# Fitting a nanobody to MurR

The surface this nanobody covers is mostly helical, bringing together the beginning, middle and end of the target chain. That target is the RpiR-type helix-turn-helix domain of MurR, a transcriptional regulator from Escherichia coli. None of these binders has been made or assayed; every structure and outcome is computed.

The target sequence is: MLYLTKISNAGSEFTENEQKIADFLQANVSELQSVSSRQMAKQLGISQSSIVKFAQKLGAQGFTELRMALIGEYSAS

The starting nanobody is: QLQLVESGGGLVQPGGSLRLSCAASGFPFSFGVMAWVRQPHGKGLEYIATIYLYGGRTWYSDSVKGRFTISRDNAKNTLYLQMNSLKPEDTAMYYCARLLIIFGRWAVGYKGQGTQVTVSS

Here is the predicted structure of the unmutated complex.
Amino acid sequence: MLYLTKISNAGSEFTENEQKIADFLQANVSELQSVSSRQMAKQLGISQSSIVKFAQKLGAQGFTELRMALIGEYSAS
Amino acid sequence: QLQLVESGGGLVQPGGSLRLSCAASGFPFSFGVMAWVRQPHGKGLEYIATIYLYGGRTWYSDSVKGRFTISRDNAKNTLYLQMNSLKPEDTAMYYCARLLIIFGRWAVGYKGQGTQVTVSS
């Protein structure tokens, strides 16, 4: 299952901070190559650890793996 | 290149209905967070409805909630807005938009040329 599909399907199960991360990833998938976890955390007003935990909740080891997978899913479409 | 082309606007009496369409191309449409925004003459843009990837989550402004329905057909790369119980205050240019989050806030990333909706007796 695609990570974007997992994020879209799990929306009602997210906390407020997880929803901020999910919204950012879904909206900005075309721009993720230029976004670090630090920049994203600052923009959203959340911790970097929250972003790592979110990636792990989806089955990735961390944000780097999740970001690269999302870029790949978008590019393959 | 990315294109969004709106259609379906027109003149309608109060209480009437219209269905707007937006043909999208130049990006993987099913991966876009899409919206309808409107601009009454001489005023700013108002976000009225948003729909997430694959049509799961939607949002409506209080001004249209219960009257308007946003939907998408990812097989046809088309976004829709069903507008019922139209009021004179719904008169505006209606735009199809793909949204981004910029500086932590929702923003119009891309917008079409618009379709005019006029609600008048």

Residues are numbered sequentially along each chain, not by an antibody scheme. Each step mutates the binder and is compared with the best design so far.

## The first binding loop and the target's tail

What happens when P28L puts leucine in the binder's first binding loop? Predicted affinity is lower. Leucine lies against target Y74 and S77 just as proline does, while hydrogen bonds from binder Y52 to target D23 and binder R98 to target Y74 disappear. Losing proline's rigidity may unsettle the fit without adding a partner.

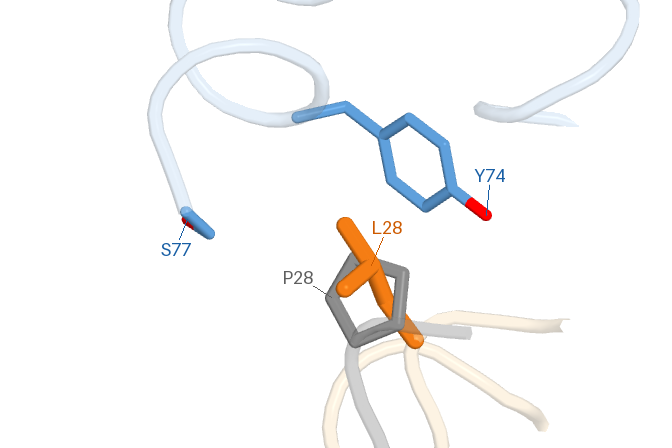
P28L is shown beside target Y74 and S77, with the old side chain gray, the new one orange and target residues blue. Only one of the repeated predictions is pictured each time, with dashes for its possible hydrogen bonds; only those that persist from model to model count as bonds in the text.

Does the hydroxyl added by F31Y matter? The design scores about level, so phenylalanine stays. Both rings touch target L4, Y74 and S77, and tyrosine also hydrogen-bonds to S77. That bond may only repay the cost of taking the hydroxyl away from water.

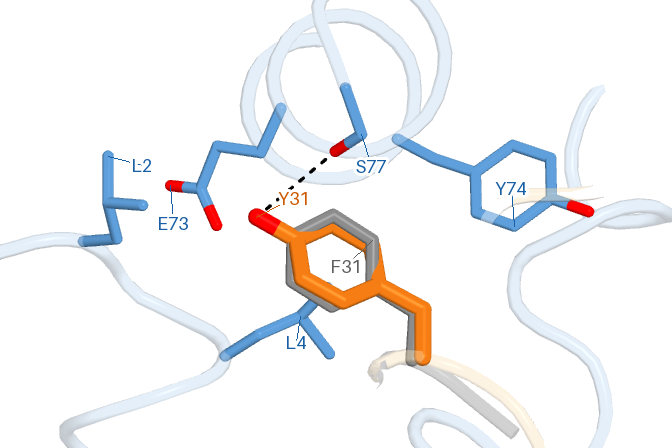
F31Y is shown with target L2, L4, E73, Y74 and S77.

What about a long, charged side chain, with P28K? This is expected to be a stronger binder, and it becomes the best design so far. Lysine keeps proline's contacts with target Y74 and S77 and adds hydrogen bonds to the backbone of target Y74, S75 and S77. The end of a helix exposes carbonyl oxygens, which probably suit lysine's positive amino group.

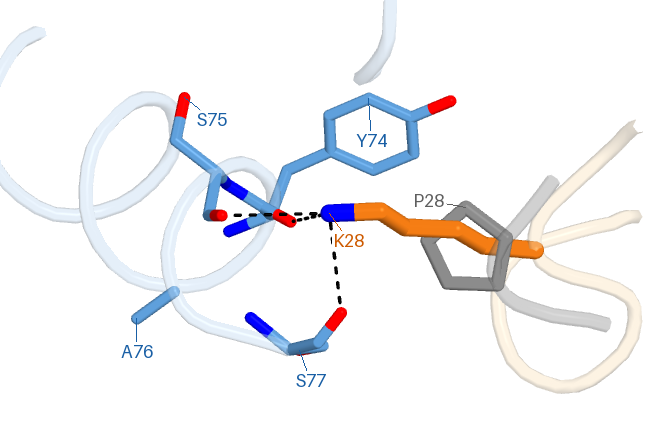
P28K is shown with target Y74, S75, A76 and S77.

## The second loop and the base of the third

Can L53T trade a hydrophobic side chain in the second loop for a small polar one? It scores below the best design so far. Threonine keeps leucine's backbone hydrogen bond to target S8 and its contact with target Q26, even adding a hydrogen bond to the latter. However, binder K28 loses its bonds to target Y74 and S75, and binder Y52 its bond to target D23. These losses may outweigh the local gain.

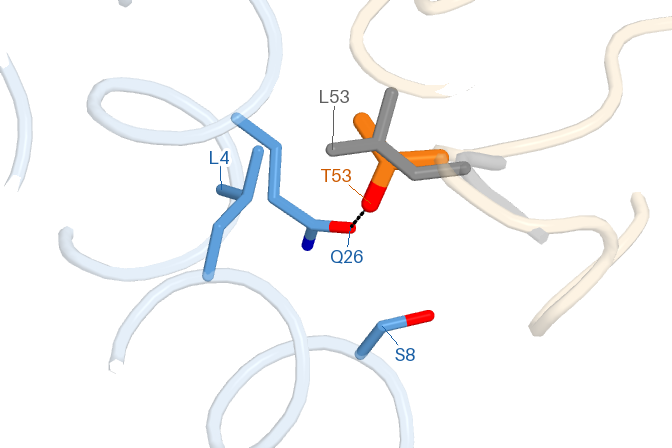
L53T is shown with target L4, S8 and Q26.

Does moving a side-chain branch, with L99I, register at the base of the third loop? Predicted affinity is higher, and the mutation is carried forward with P28K. Either residue only grazes target A27, so the effect is probably indirect. Binder L53 gains a backbone hydrogen bond to target Q26, and binder R57 and F103 settle against target D23 and Q43, respectively. Other contacts vanish, leaving the cause uncertain.

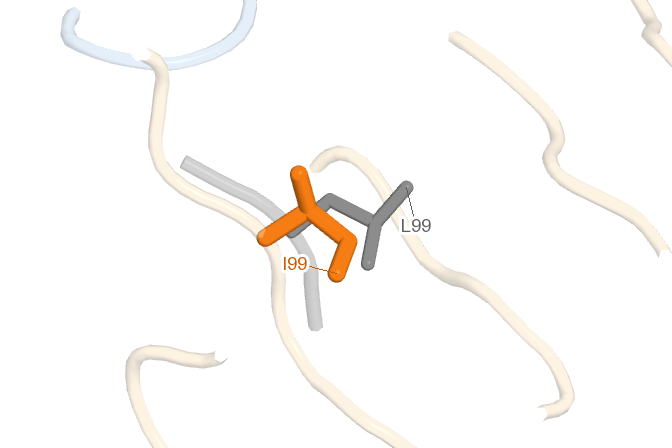
L99I is shown with no target residue close enough to be drawn.

## The target's tail and central helix

How does an aromatic ring fare at the target's tail, with K28F? The design is much less likely to bind, by the model. Phenylalanine spreads across target L4, E73, Y74 and S77 but cannot make lysine's hydrogen bonds to the target backbone. Broader contact apparently does not replace them.

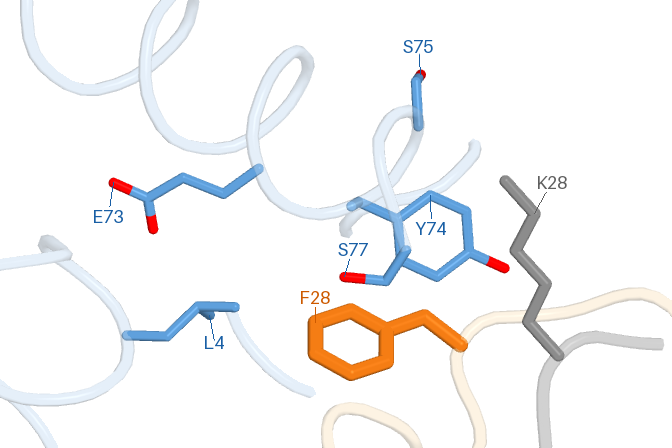
K28F is shown with target L4, E73, Y74, S75 and S77.

What does removing one carbon from the third loop do, with I101V? It is expected to hurt a great deal. Valine retains the contacts with target F24 and A27 and the backbone hydrogen bond to target N28, but no longer reaches target D23. Binder R57 also loses its close packing there. Isoleucine's extra length seems to complete the fit along this helix.

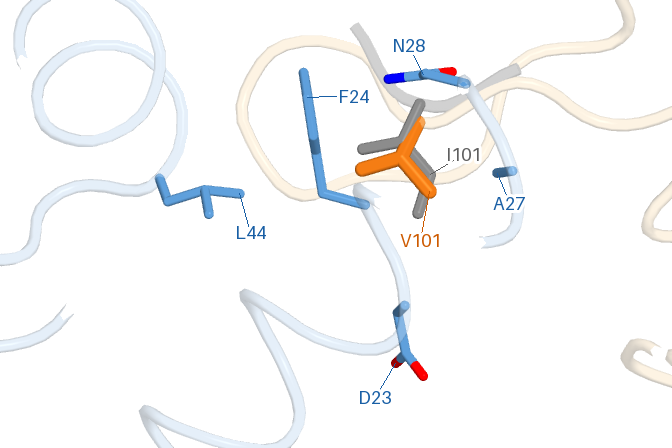
I101V is shown with target D23, F24, A27, N28 and L44.

And valine in the first loop, with F31V? Predicted affinity is far lower. Phenylalanine spans target L4, V29, E73, Y74 and S77, whereas valine reaches only V29 and Y74. Although hydrophobic, it is probably too short to bridge the two ends of the target chain.

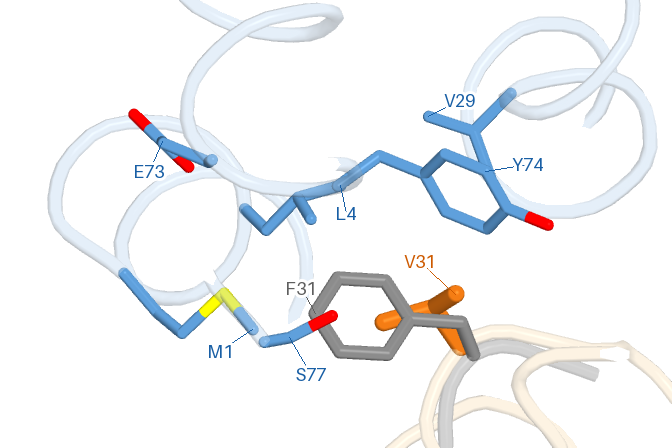
F31V is shown with target M1, L4, V29, E73, Y74 and S77.

With binder I99 in place, what follows from restoring proline through K28P? The result scores far below the best design so far. Proline rests against target Y74 and S77 but has no hydrogen to donate to their backbone, supporting the idea that lysine's polar tip matters.

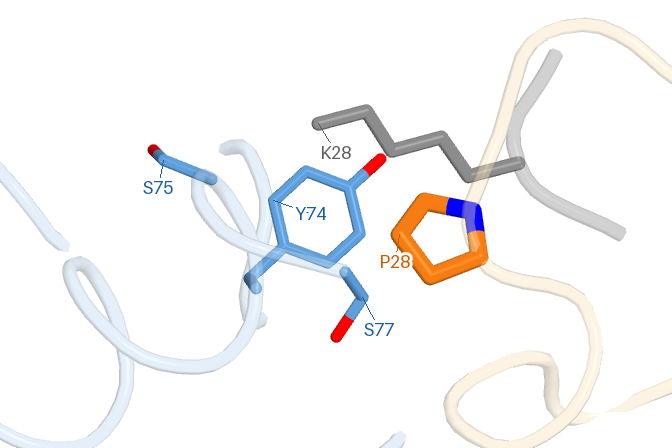
K28P is shown with target Y74, S75 and S77.

Could a small polar residue stand in for the ring, through F31S? This is expected to be a much weaker binder. Of phenylalanine's partners, serine keeps only target Y74. Binder Y54 picks up target M1 and L4, but that seemingly cannot make up for the missing bulk.

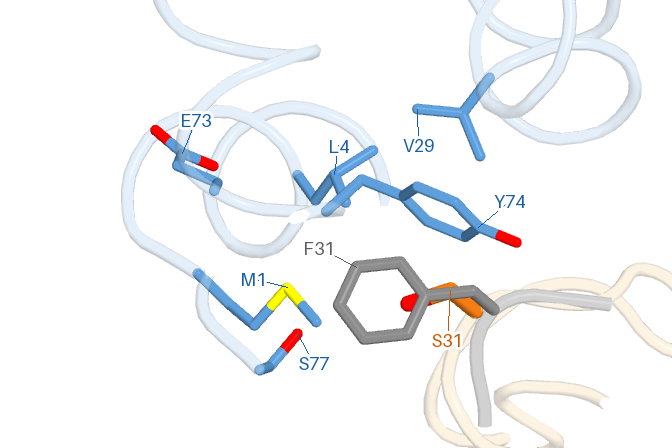
F31S is shown with target M1, L4, V29, E73, Y74 and S77.

How does a different hydrogen-bond donor compare, with K28N? Predicted affinity is lower. Asparagine still touches target Y74 and bonds to its backbone, but the bond to target S77 is gone. It is both shorter than lysine and uncharged, so this step cannot separate reach from charge.

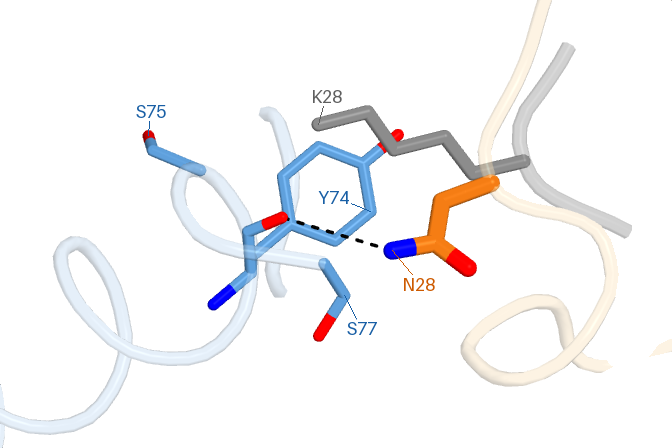
K28N is shown with target Y74, S75 and S77.

## Around target L4 and Q26

What does a negative charge bring to the second loop, with L53E? By the model, binding is far less likely. Glutamate keeps leucine's contacts with target Q26 and adds a hydrogen bond there, but loses target L4. Binder K28 also loses its bonds to the target's tail. A carboxylate is costly to strip of water and may be a poor neighbor for the target's leucine.

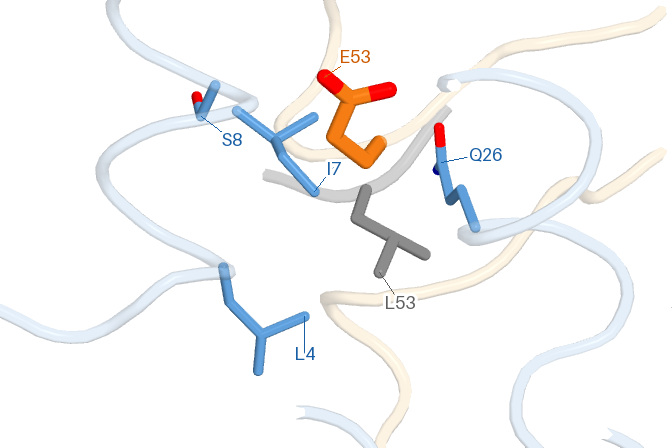
L53E is shown with target L4, I7, S8 and Q26.

Can a flexible chain take the ring's place, with F31M? It scores slightly above the best design so far and joins P28K + L99I. Methionine keeps target L4, Y74 and S77, gives up target V29 and E73, and reaches target M1, while binder K28 regains packing against target S77. Reach and a largely nonpolar surface appear to matter more here than aromaticity.

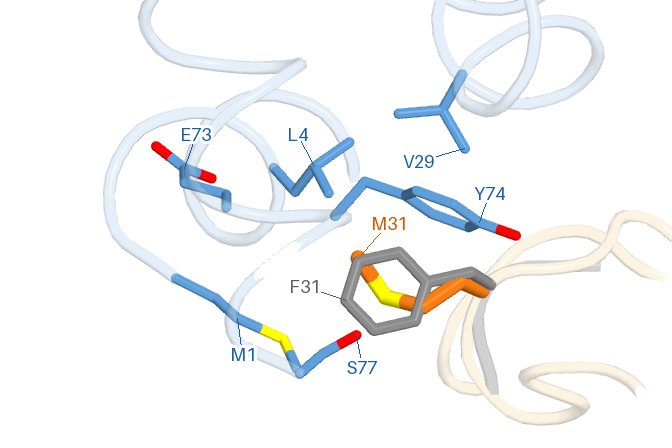
F31M is shown with target M1, L4, V29, E73, Y74 and S77.

What comes of enlarging a second-loop ring, with Y52W? Predicted affinity is much lower. Tryptophan touches target D23 and Q26, as tyrosine does, and adds a hydrogen bond to D23. Next door, binder L53 gains a backbone bond to target S8 but loses both its packing and its backbone bond with target Q26. The larger ring may displace its neighbor.

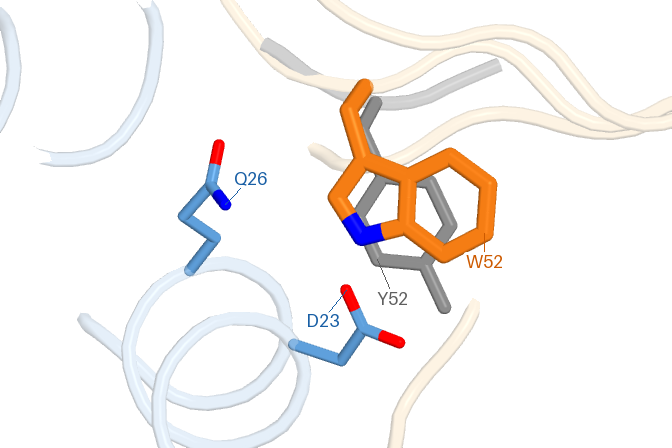
Y52W is shown with target D23 and Q26.

## The edges of the site

Does I102L shift the balance in the third loop? Predicted affinity is essentially unchanged, and isoleucine stays. Both residues merely brush target Q43, which may explain why their branching matters little despite some reshuffling of nearby contacts.

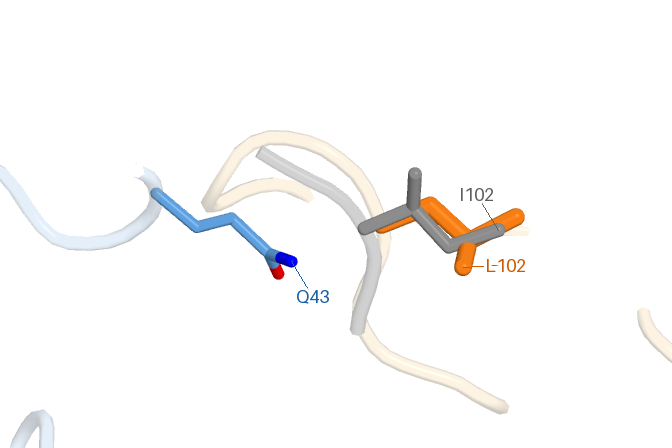
I102L is shown with target Q43.

How does leucine compare directly with lysine, in K28L? The mutation is expected to hurt. Contact with target Y74 and S77 survives, but the hydrogen bonds to the backbone of target Y74, S75 and S77 do not. Again, nonpolar contact alone seems insufficient.

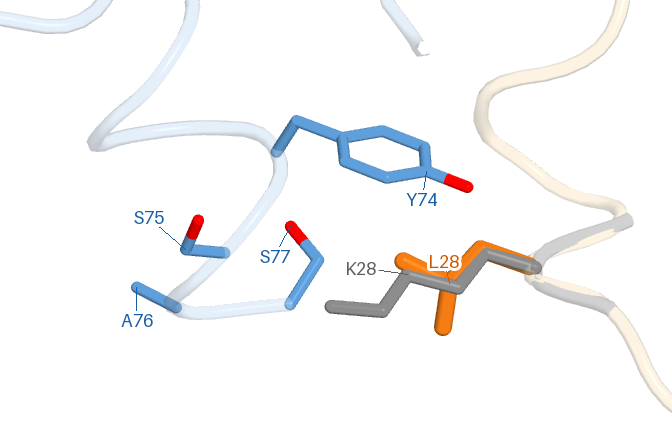
K28L is shown with target Y74, S75, A76 and S77.

What does L53T do now that the binder also carries M31 and I99? It scores far below the best design so far. Leucine lies against target L4 and Q26, with a backbone bond to the latter. The threonine variant cannot be placed reliably on the target, so there are no new contacts to explain the drop.

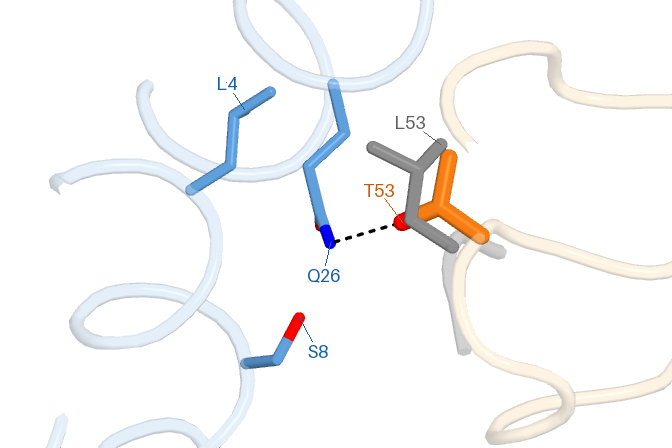
L53T is shown with target L4, S8 and Q26.

## The whole interface

The best design overall carries P28K + F31M + L99I. Its predicted affinity is far higher than the starting nanobody's, and its interface is modelled with confidence.

Its sequence is: QLQLVESGGGLVQPGGSLRLSCAASGFKFSMGVMAWVRQPHGKGLEYIATIYLYGGRTWYSDSVKGRFTISRDNAKNTLYLQMNSLKPEDTAMYYCARILIIFGRWAVGYKGQGTQVTVSS

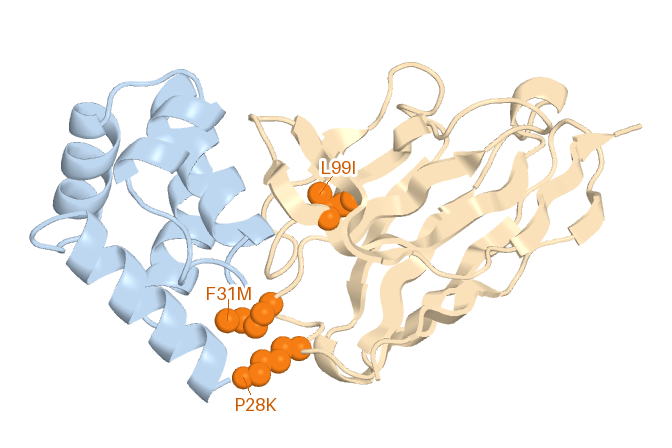
The final complex shows the target in pale blue and the binder in pale orange, with the side chains changed by P28K + F31M + L99I as orange spheres.

In the binder's first loop, the predictions favor a long, positive hydrogen-bond donor at 28, facing the backbone of the target's tail. At 31 they favor a sizeable, mostly nonpolar side chain that spans target L4, Y74 and S77, with methionine slightly ahead of phenylalanine.

In the other loops, they favor binder Y52 against target D23 and Q26, hydrophobic binder L53 beside target L4 and Q26, and binder I101 across target D23, F24 and A27. Isoleucine is also preferred at 99, probably for indirect reasons. The modelled interface includes a salt bridge from binder R57 to target D23, a hydrogen bond from binder R98 to target S30, and backbone bonds from binder F103 and G104 to target Q43, though no step tests these positions.

The predictions argue against replacing binder K28 with a nonpolar or shorter neutral residue, shortening the reach of 31 or 101, making 53 polar, or enlarging 52. They give little reason to add a hydrogen bond when it costs the fit around it.